Substitutions in a minibinder against type III pantothenate kinase

A phenylalanine on a β-strand marks the centre of the binding site on the target, type III pantothenate kinase from Bacteroidota. A 67-residue minibinder pairs one of its own strands with that strand and gathers hydrophobic side chains around the ring. All structures and binding outcomes described here are computational predictions, not laboratory measurements.

Target sequence: MKKLIIDIGNTFSKIAIYDGNSLLDLIKIEDIQIKDIASFVKDKDIKAAIISSVVFHPGNINNYLKEKYIYIELTDKTPLPIQNLYATPNSLGKDRLAAAVGAYSLFPKEHVLVIDAGTCIKYDFKNDRNEYFGGAISPGLEMRLKSLNDYTDKLPLCKLKQTNKLIGTTTEESILSGVINGAIAEITGIIEQYKEKFNPLKIILSGGDAIYFDNRLKNSIFAVSNIVLLGLNEILDYNVK

Starting binder sequence: MTPREQLEKYGSVTVPISEMTTEEFRALVDELIRIADDLNYPIYLRLEKDEDGNEVLSGVLNYEPKR

Computed backbone of the complex, before any changes:
């Protein structure tokens, strides 16, 4: 059964086609419209669709999907294969919830820490009873760079790029070292705290900025390009099988 | 060549997974992590597709200083 997965984000939206657990096709779009969906699914035998949004989206997309497919909109009332124990479920980002379900899809009944490095660095933990309590949010790499420029008189806005220098010998090198090596140290320290409490622990690394942590973490890592899409696929299967 | 032999010789491994059950996949992940631990290096695992579109699990040892 082929499935249509739509993740509407703050800056970009993703549209994906899954068959079972296999990602067949994926596009990334800034301003999603029905025509983009129609073009992407043309001549595909789509049976079901799920939409998740962290922002308002064009209202006619919901009706378009409802008329064509078995249809799910992810809400705080959507049945899930995990137990959501976040204390304030109405304020929980749908992407964080989907990431926890993605962790379930790969490693049910195991302790899993998901680290999704994008606009923010998000930490989300699912225990070995498939219970989700939350995690943490810290600034992403670009946000850290921008904050140094925004809140100081003289620090420049540096472009994000790889560095392996600990001791920056220029202002740019100092900024890049502090931002990138600081985030690596943060992630490393948080992983160690989880490992002290939850052993064994699987660690999933995802997100557009994951490449800045490739081979820089002292832990074994399971890299997933699109943990949120995997989670949405699992939620759809759970609700329409 | 076994996953251990690949990791010992090349520092990397590729295993076809399209025919695996969920249980077999999780056991493979656990085995690769255990082998990496025996070798005293972390491993970066990734789901990928080969040129034919078949699912594979790939892993690369991280030769950074021992954790």
């Amino acid at each position: 059964m082929k499935k249509l997965i739509i993740d509407i984000g703050n800056t970009f939206s993703k549209i994906a086609i899954y068959d079972g657990n296999s990602l067949l096709d994926l596009i990334k779009i800034e301003d999603i419209q029905i025509k983009d969906i129609a073009s992407f699914v043309k001549d595909k035998d789509i049976k079901a669709a799920i939409i998740s949004s962290v922002v308002f989206h064009p209202g006619n997309i919901n009706n378009y999907l409802k008329e064509k497919y078995i249809y799910i909109e992810l809400t705080d009332k959507t049945p899930l294969p995990i137990q959501n124990l976040y204390a304030t479920p109405n304020s929980l980002g749908k992407d964080r919830l989907a990431a926890a379900v993605g962790a379930y899809s790969l490693f049910p009944k195991e302790h899993v820490l998901v680290i999704d490095a994008g606009t923010c660095i998000k930490y989300d933990f699912k225990n070995d009873r498939n219970e989700y309590f939350g995690g943490a949010i810290s600034p992403g790499l670009e946000m850290r760079l921008k904050s140094l420029n925004d809140y100081t008189d003289k620090l420049p806005l540096c472009k994000l790029k790889q560095t392996n220098k600990l001791i920056g010998t220029t202002t740019e090198e100092s900024i890049l070292s502090g931002v990138i090596n600081g985030a690596i140290a943060e992630i490393t320290g948080i992983i160690e705290q989880y490992k002290e409490k939850f052993n064994p622990l699987k660690i999933i690394l995802s997100g557009g900025d994951a490449i800045y942590f490739d081979n820089r973490l002292k832990n074994s890592i399971f890299a997933v390009s699109n943990i949120v899409l995997l989670g949405l696929n699992e939620i759809l299967d759970y609700n329409v099988k | 060549m076994t996953p251990r032999e690949q990791l010992e010789k090349y520092g990397s491994v590729t295993v076809p997974i399209s025919e695996m059950t969920t249980e077999e996949f999780r056991a493979l992940v656990d085995e690769l992590i255990r082998i990496a631990d025996d070798l005293n290096y972390p491993i970066y695992l990734r789901l990928e597709k080969d040129e034919d579109g078949n699912e594979v699990l790939s892993g690369v040892l991280n030769y950074e200083p021992k954790r």

The central residue is target Phe222, which meets binder Phe25, Leu45 and Leu47. The binder's second strand forms backbone hydrogen bonds with target Ile221 and Ala223, while its second helix lies across target Phe107, Pro108 and Lys202. Each variant is compared with its parent, the best design at that point. Residues belong to the binder unless identified as the target's.

(1) Ile43 to Asn, in the second strand, greatly reduces predicted binding. Both residues hydrogen-bond through their backbone to target Ser220 and Ile221, so the direct contacts do not explain the loss. Asparagine is polar and a poorer strand former than isoleucine, and it may weaken the fold that supports this pairing.

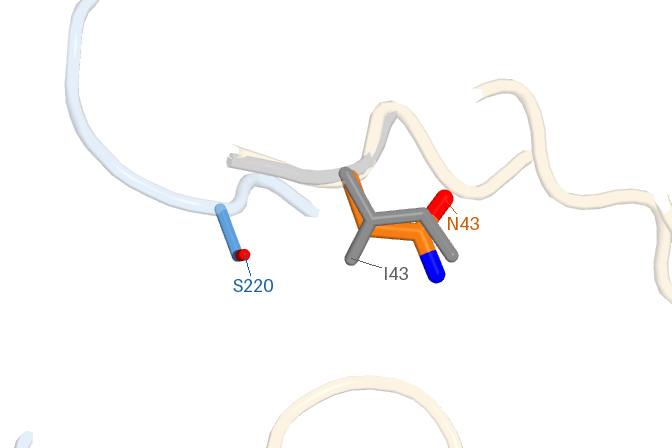
Ile43 to Asn, with the old side chain in gray, the new one in orange and target Ser220 in blue. Only one of the repeated predictions is pictured each time, with dashes for its possible hydrogen bonds; the description keeps to bonds found in a majority of the models.

(2) Lys49 to Ala, farther along the same strand, leaves predicted binding essentially unchanged. Lysine donates a hydrogen bond to the backbone of target Leu23, whereas alanine makes no lasting contact. That peripheral bond appears to contribute little, and the parent is retained.

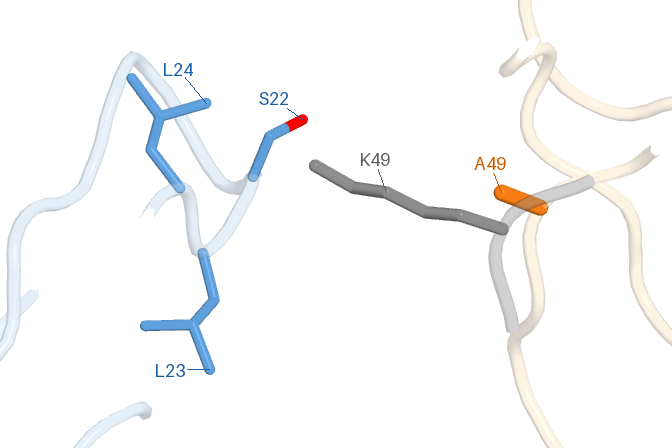
Lys49 to Ala, shown with target Ser22, Leu23 and Leu24.

(3) With Glu64 to Lys, in the C-terminal loop, predicted binding is about the same. Glutamate only grazes target Asn215, and lysine brings a positive charge near target Arg216. The like charges carry no evident penalty, perhaps because solvent screens them. The substitution is not carried forward.

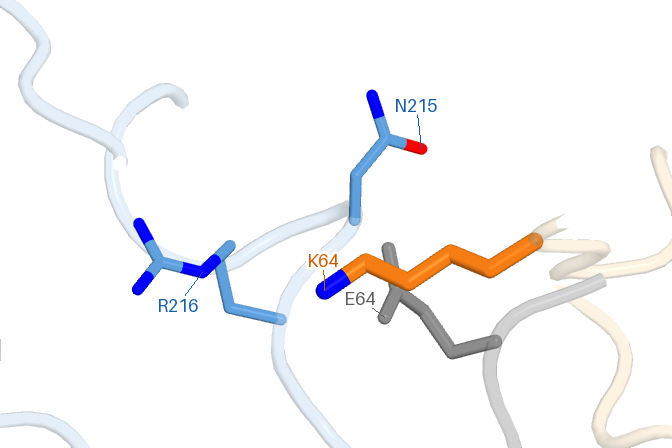
Glu64 to Lys, shown with target Asn215 and Arg216.

(4) Ile43 to Glu sharply reduces predicted binding. As with asparagine, the backbone hydrogen bonds to target Ser220 and Ile221 persist. Two different polar replacements are thus costly despite intact strand pairing, which suggests that the hydrophobic, β-branched isoleucine has a structural role within the binder.

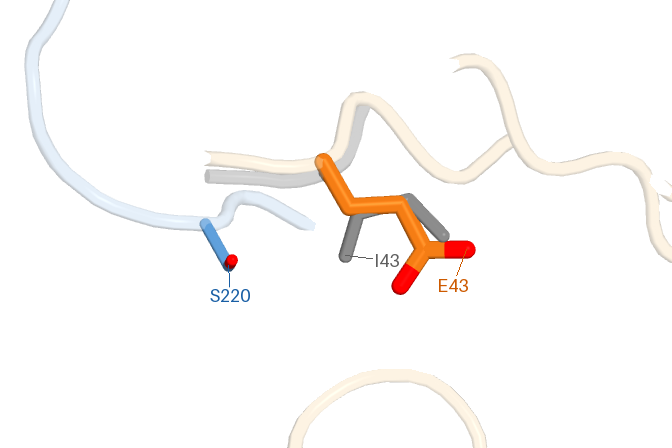
Ile43 to Glu, shown with target Ser220.

(5) Pro65 to Arg, in the C-terminal loop, has no appreciable effect on predicted binding. Proline has no stable contact with the target. Arginine lies along target Arg216, Leu217 and Lys218 and hydrogen-bonds to the backbone of the first. Repulsion between the two arginines may offset these added contacts, and the parent keeps its proline.

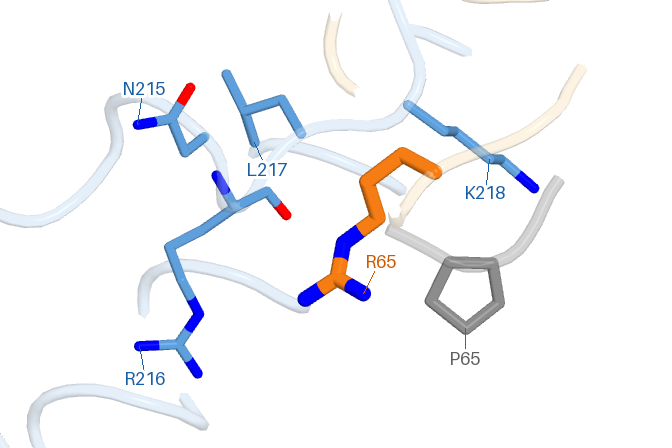
Pro65 to Arg, shown with target Asn215, Arg216, Leu217 and Lys218.

(6) After Tyr44 to His, in the second strand, predicted binding holds steady. Tyrosine hydrogen-bonds to the backbone of target Phe213, Asn215 and Leu217 and rests against target Asp214, Asn215 and Ile221. The smaller histidine still meets target Asp214 and Ile221 and redirects its hydrogen bonds to the aspartate. One polar ring seems able to stand in for the other, and the parent stays as it is.

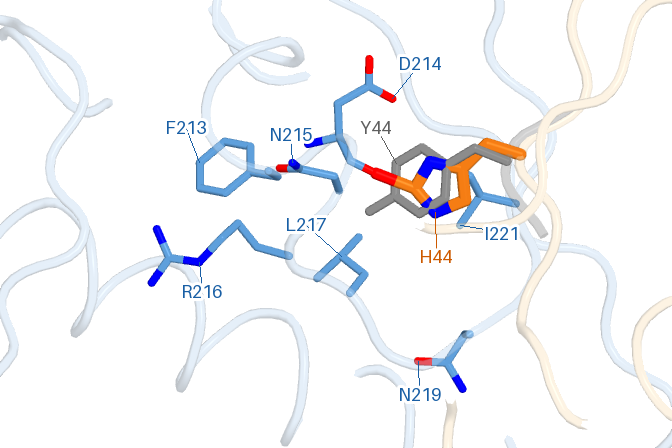
Tyr44 to His, shown with target residues including Phe213, Asp214, Asn215, Leu217 and Ile221.

(7) Asp30 to Tyr, in the second helix, causes a large reduction in predicted binding. Aspartate forms a salt bridge with target Lys202, although it also sits near the like charge of target Glu110. Tyrosine contacts both residues and target Phe107, and hydrogen-bonds to the glutamate, but the salt bridge is gone and Ile33 loses contact with target Ser220. The charge pair may be worth more than the added surface, or the bulky ring may disturb the seating of the helix.

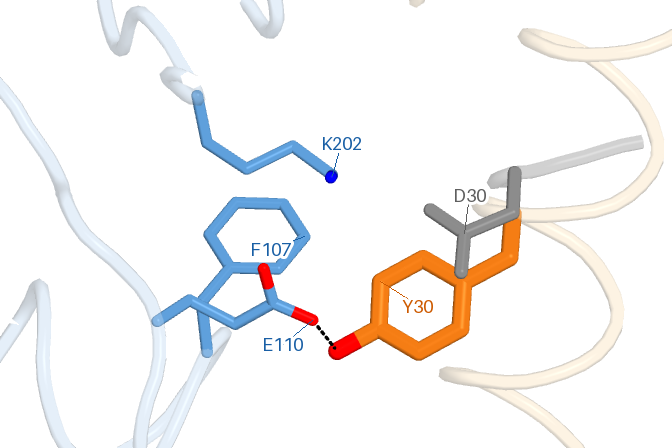
Asp30 to Tyr, shown with target Phe107, Glu110 and Lys202.

(8) Asn62 to Leu, in the C-terminal loop, reduces predicted binding. Leucine still touches target Asn215 but cannot reproduce the asparagine's hydrogen bonds to the backbone of target Asn215 and Leu217. Since the side chains are similar in size, the loss of a polar partner for this target loop is the likely cause.

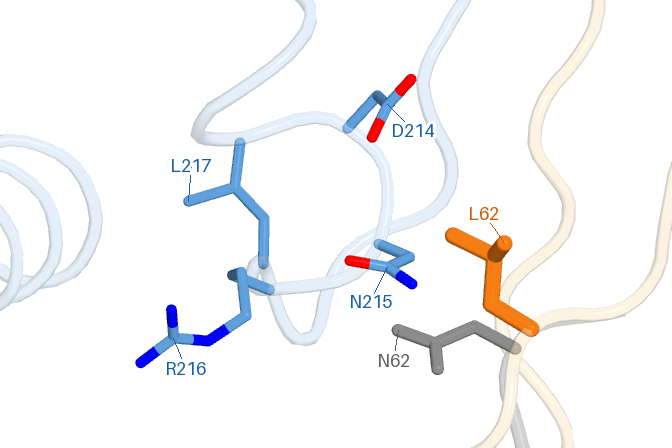
Asn62 to Leu, shown with target Asp214, Asn215, Arg216 and Leu217.

(9) For Ile33 to Val, in the second helix, predicted binding is effectively unchanged. The shorter side chain keeps its contact with target Ser220 but no longer reaches target Lys202. Asn62 also loses its hydrogen bond to target Asn215, hinting that this bond alone is dispensable. Isoleucine remains in the parent.

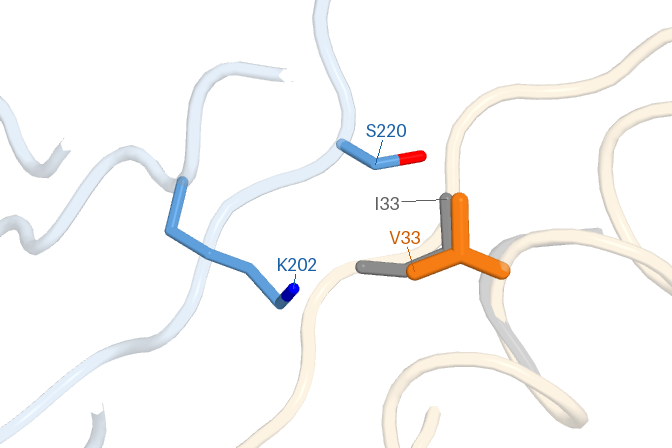
Ile33 to Val, shown with target Lys202 and Ser220.

(10) Leu45 to Ile, in the second strand, gives predicted binding comparable to the parent's. Either isomer sits against target Phe222 and maintains the backbone hydrogen bonds to target Ile221 and Ala223. The branching of the hydrophobic side chain seems to matter little here, and leucine is kept.

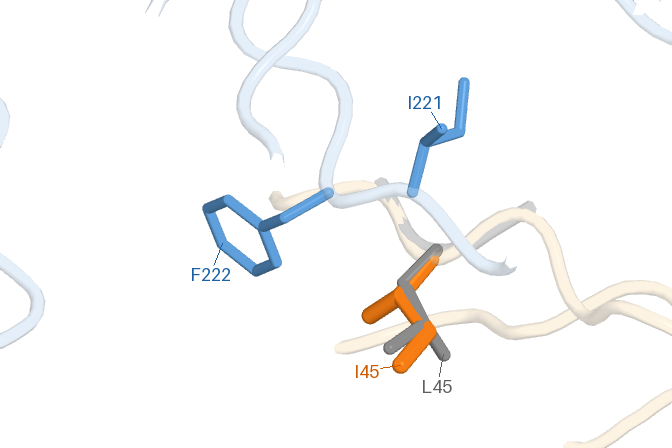
Leu45 to Ile, shown with target Ile221 and Phe222.

(11) Lys49 to Pro makes little difference to predicted binding. The hydrogen bond to the backbone of target Leu23 disappears, as it does with alanine, and proline forms no stable contact in its place. The position appears to tolerate even a constrained backbone, but the substitution is not adopted.

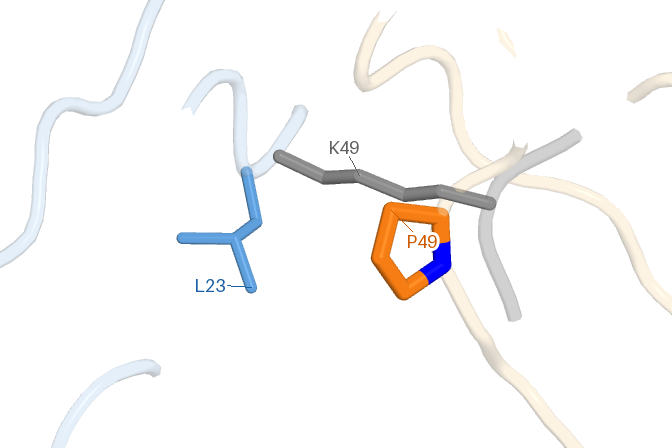
Lys49 to Pro, shown with target Leu23 and with the old binder superimposed on the new pose.

(12) Thr22 to Gln, early in the second helix, improves predicted binding. Threonine makes no persistent contact with the target, while glutamine just reaches target Asn21. A longer, flexible amide may suit this polar rim, although so faint a contact does not fully explain the gain. This variant becomes the parent.

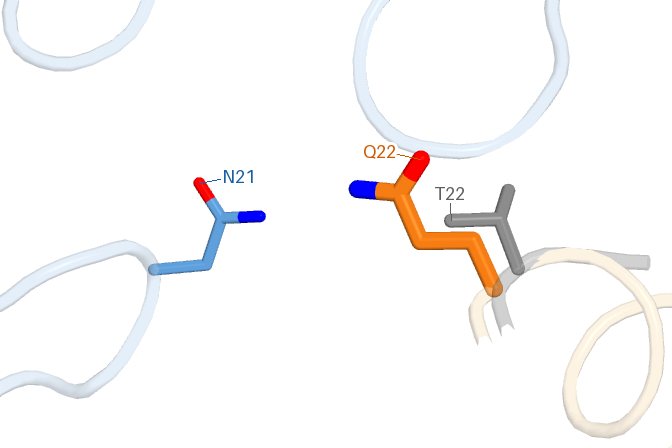
Thr22 to Gln, shown with target Asn21.

(13) Glu64 to Lys, now on the Gln22 parent, again leaves predicted binding about level. The glutamate's marginal contact with target Asn215 is lost, and this time lysine finds no regular partner. Charge at this position seems unimportant in both backgrounds, and glutamate stays.

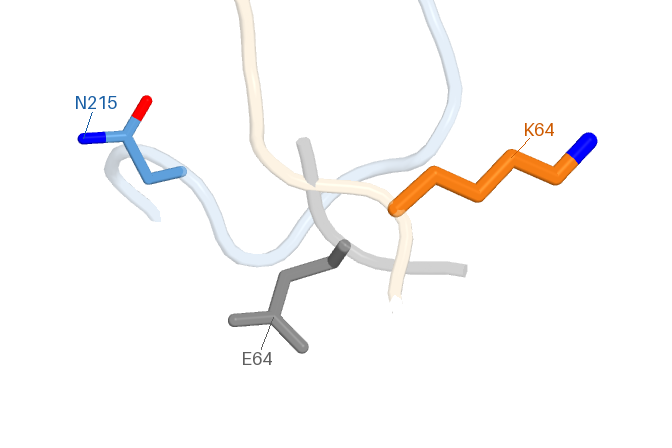
Glu64 to Lys, shown with target Asn215.

(14) With Val29 to Ile, in the second helix, predicted binding is much the same. Valine contacts target Phe107, and the extra carbon of isoleucine extends the contact to target Phe222. There appears to be room between the two rings but little benefit in filling it, so the parent retains valine.

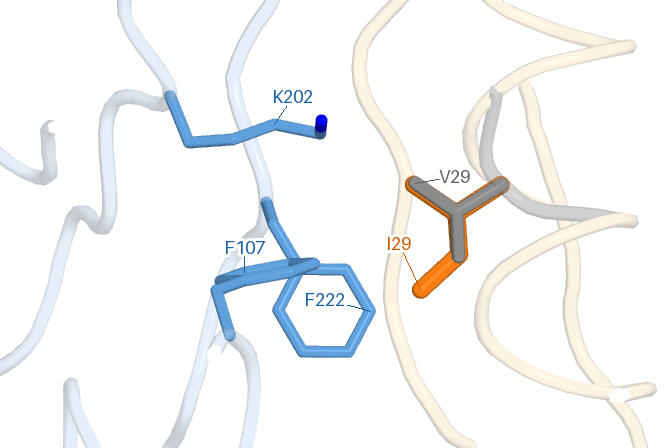
Val29 to Ile, shown with target Phe107, Lys202 and Phe222.

(15) Gln22 to Tyr reduces predicted binding. The light touch on target Asn21 is lost, and the ring establishes no lasting contact of its own. Together with the threonine comparison, this suggests that a flexible polar side chain serves the position better than bulk alone. Gln22 is retained.

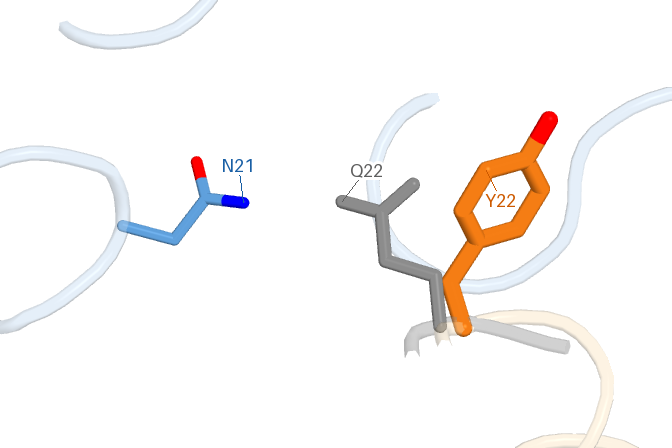
Gln22 to Tyr, shown with target Asn21.

(16) With Pro42 to Ala, in the loop just before the second strand, predicted binding is improved. Both residues lie against target Lys218 and Asn219, so their contacts do not account for the difference. Removing the proline ring may let the backbone settle more easily into the adjoining strand pairing. This variant, which also carries Gln22, becomes the parent.

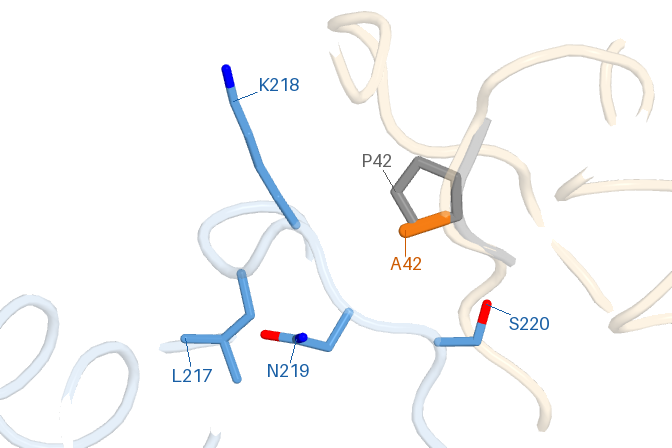
Pro42 to Ala, shown with target Leu217, Lys218, Asn219 and Ser220.

(17) Leu57 to Tyr, in the third strand, strongly reduces predicted binding. Leucine only skims target Phe222, whereas tyrosine presses against it. At the same time, Leu47 loses its contact with that ring and Arg46 no longer rests on target Ala223. The larger side chain probably crowds the second strand away from the target, and leucine is kept.

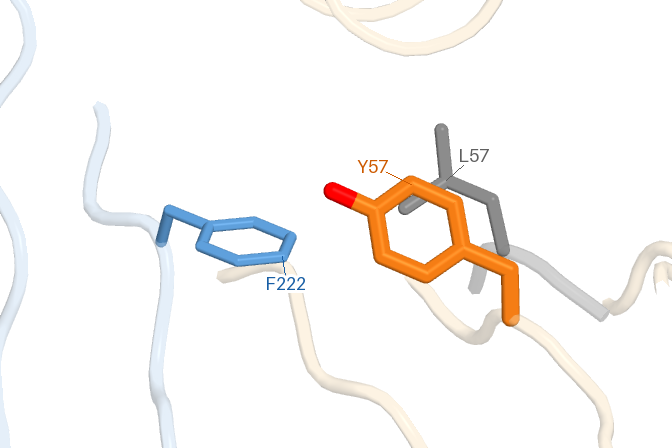
Leu57 to Tyr, shown with target Phe222.

The best design overall is variant 16, which combines Thr22 to Gln with Pro42 to Ala. Its predicted binding is greatly improved over that of the starting design, and its interface is modelled with confidence.

Final binder sequence: MTPREQLEKYGSVTVPISEMTQEEFRALVDELIRIADDLNYAIYLRLEKDEDGNEVLSGVLNYEPKR

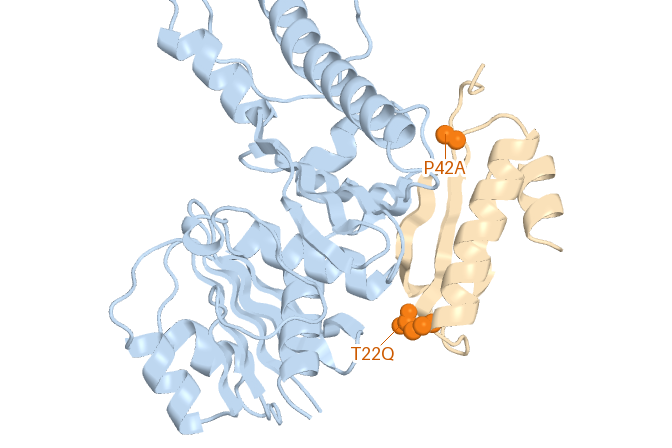
The final complex, with the target in pale blue, the binder in pale orange and the substituted side chains, Gln22 and Ala42, as orange spheres.

The predictions favor a binder that pairs with target Ile221 and Ala223 through the backbone of positions 43 and 45 and surrounds target Phe222 with hydrophobic side chains. Position 43 does best with isoleucine among the residues tried, while position 45 accepts leucine or isoleucine. Phe25 and Leu47 complete the cluster and Arg26 covers target Phe107 and Pro108, although these three are untested. Along the helix, valine or isoleucine serves at positions 29 and 33, and aspartate is favored at position 30, opposite target Lys202.

At the edges, the predictions favor alanine over proline at position 42, glutamine at position 22, a hydrogen-bonding asparagine at position 62, and either tyrosine or histidine at position 44. Positions 49, 64 and 65 are indifferent to the substitutions tried, though Glu64 forms a salt bridge with target Lys218 in the final design and is not retested there. The changes to avoid are polar side chains at position 43, a nonpolar one at position 62, and bulky rings such as tyrosine at positions 22, 30 and 57, even where they add contact with the target.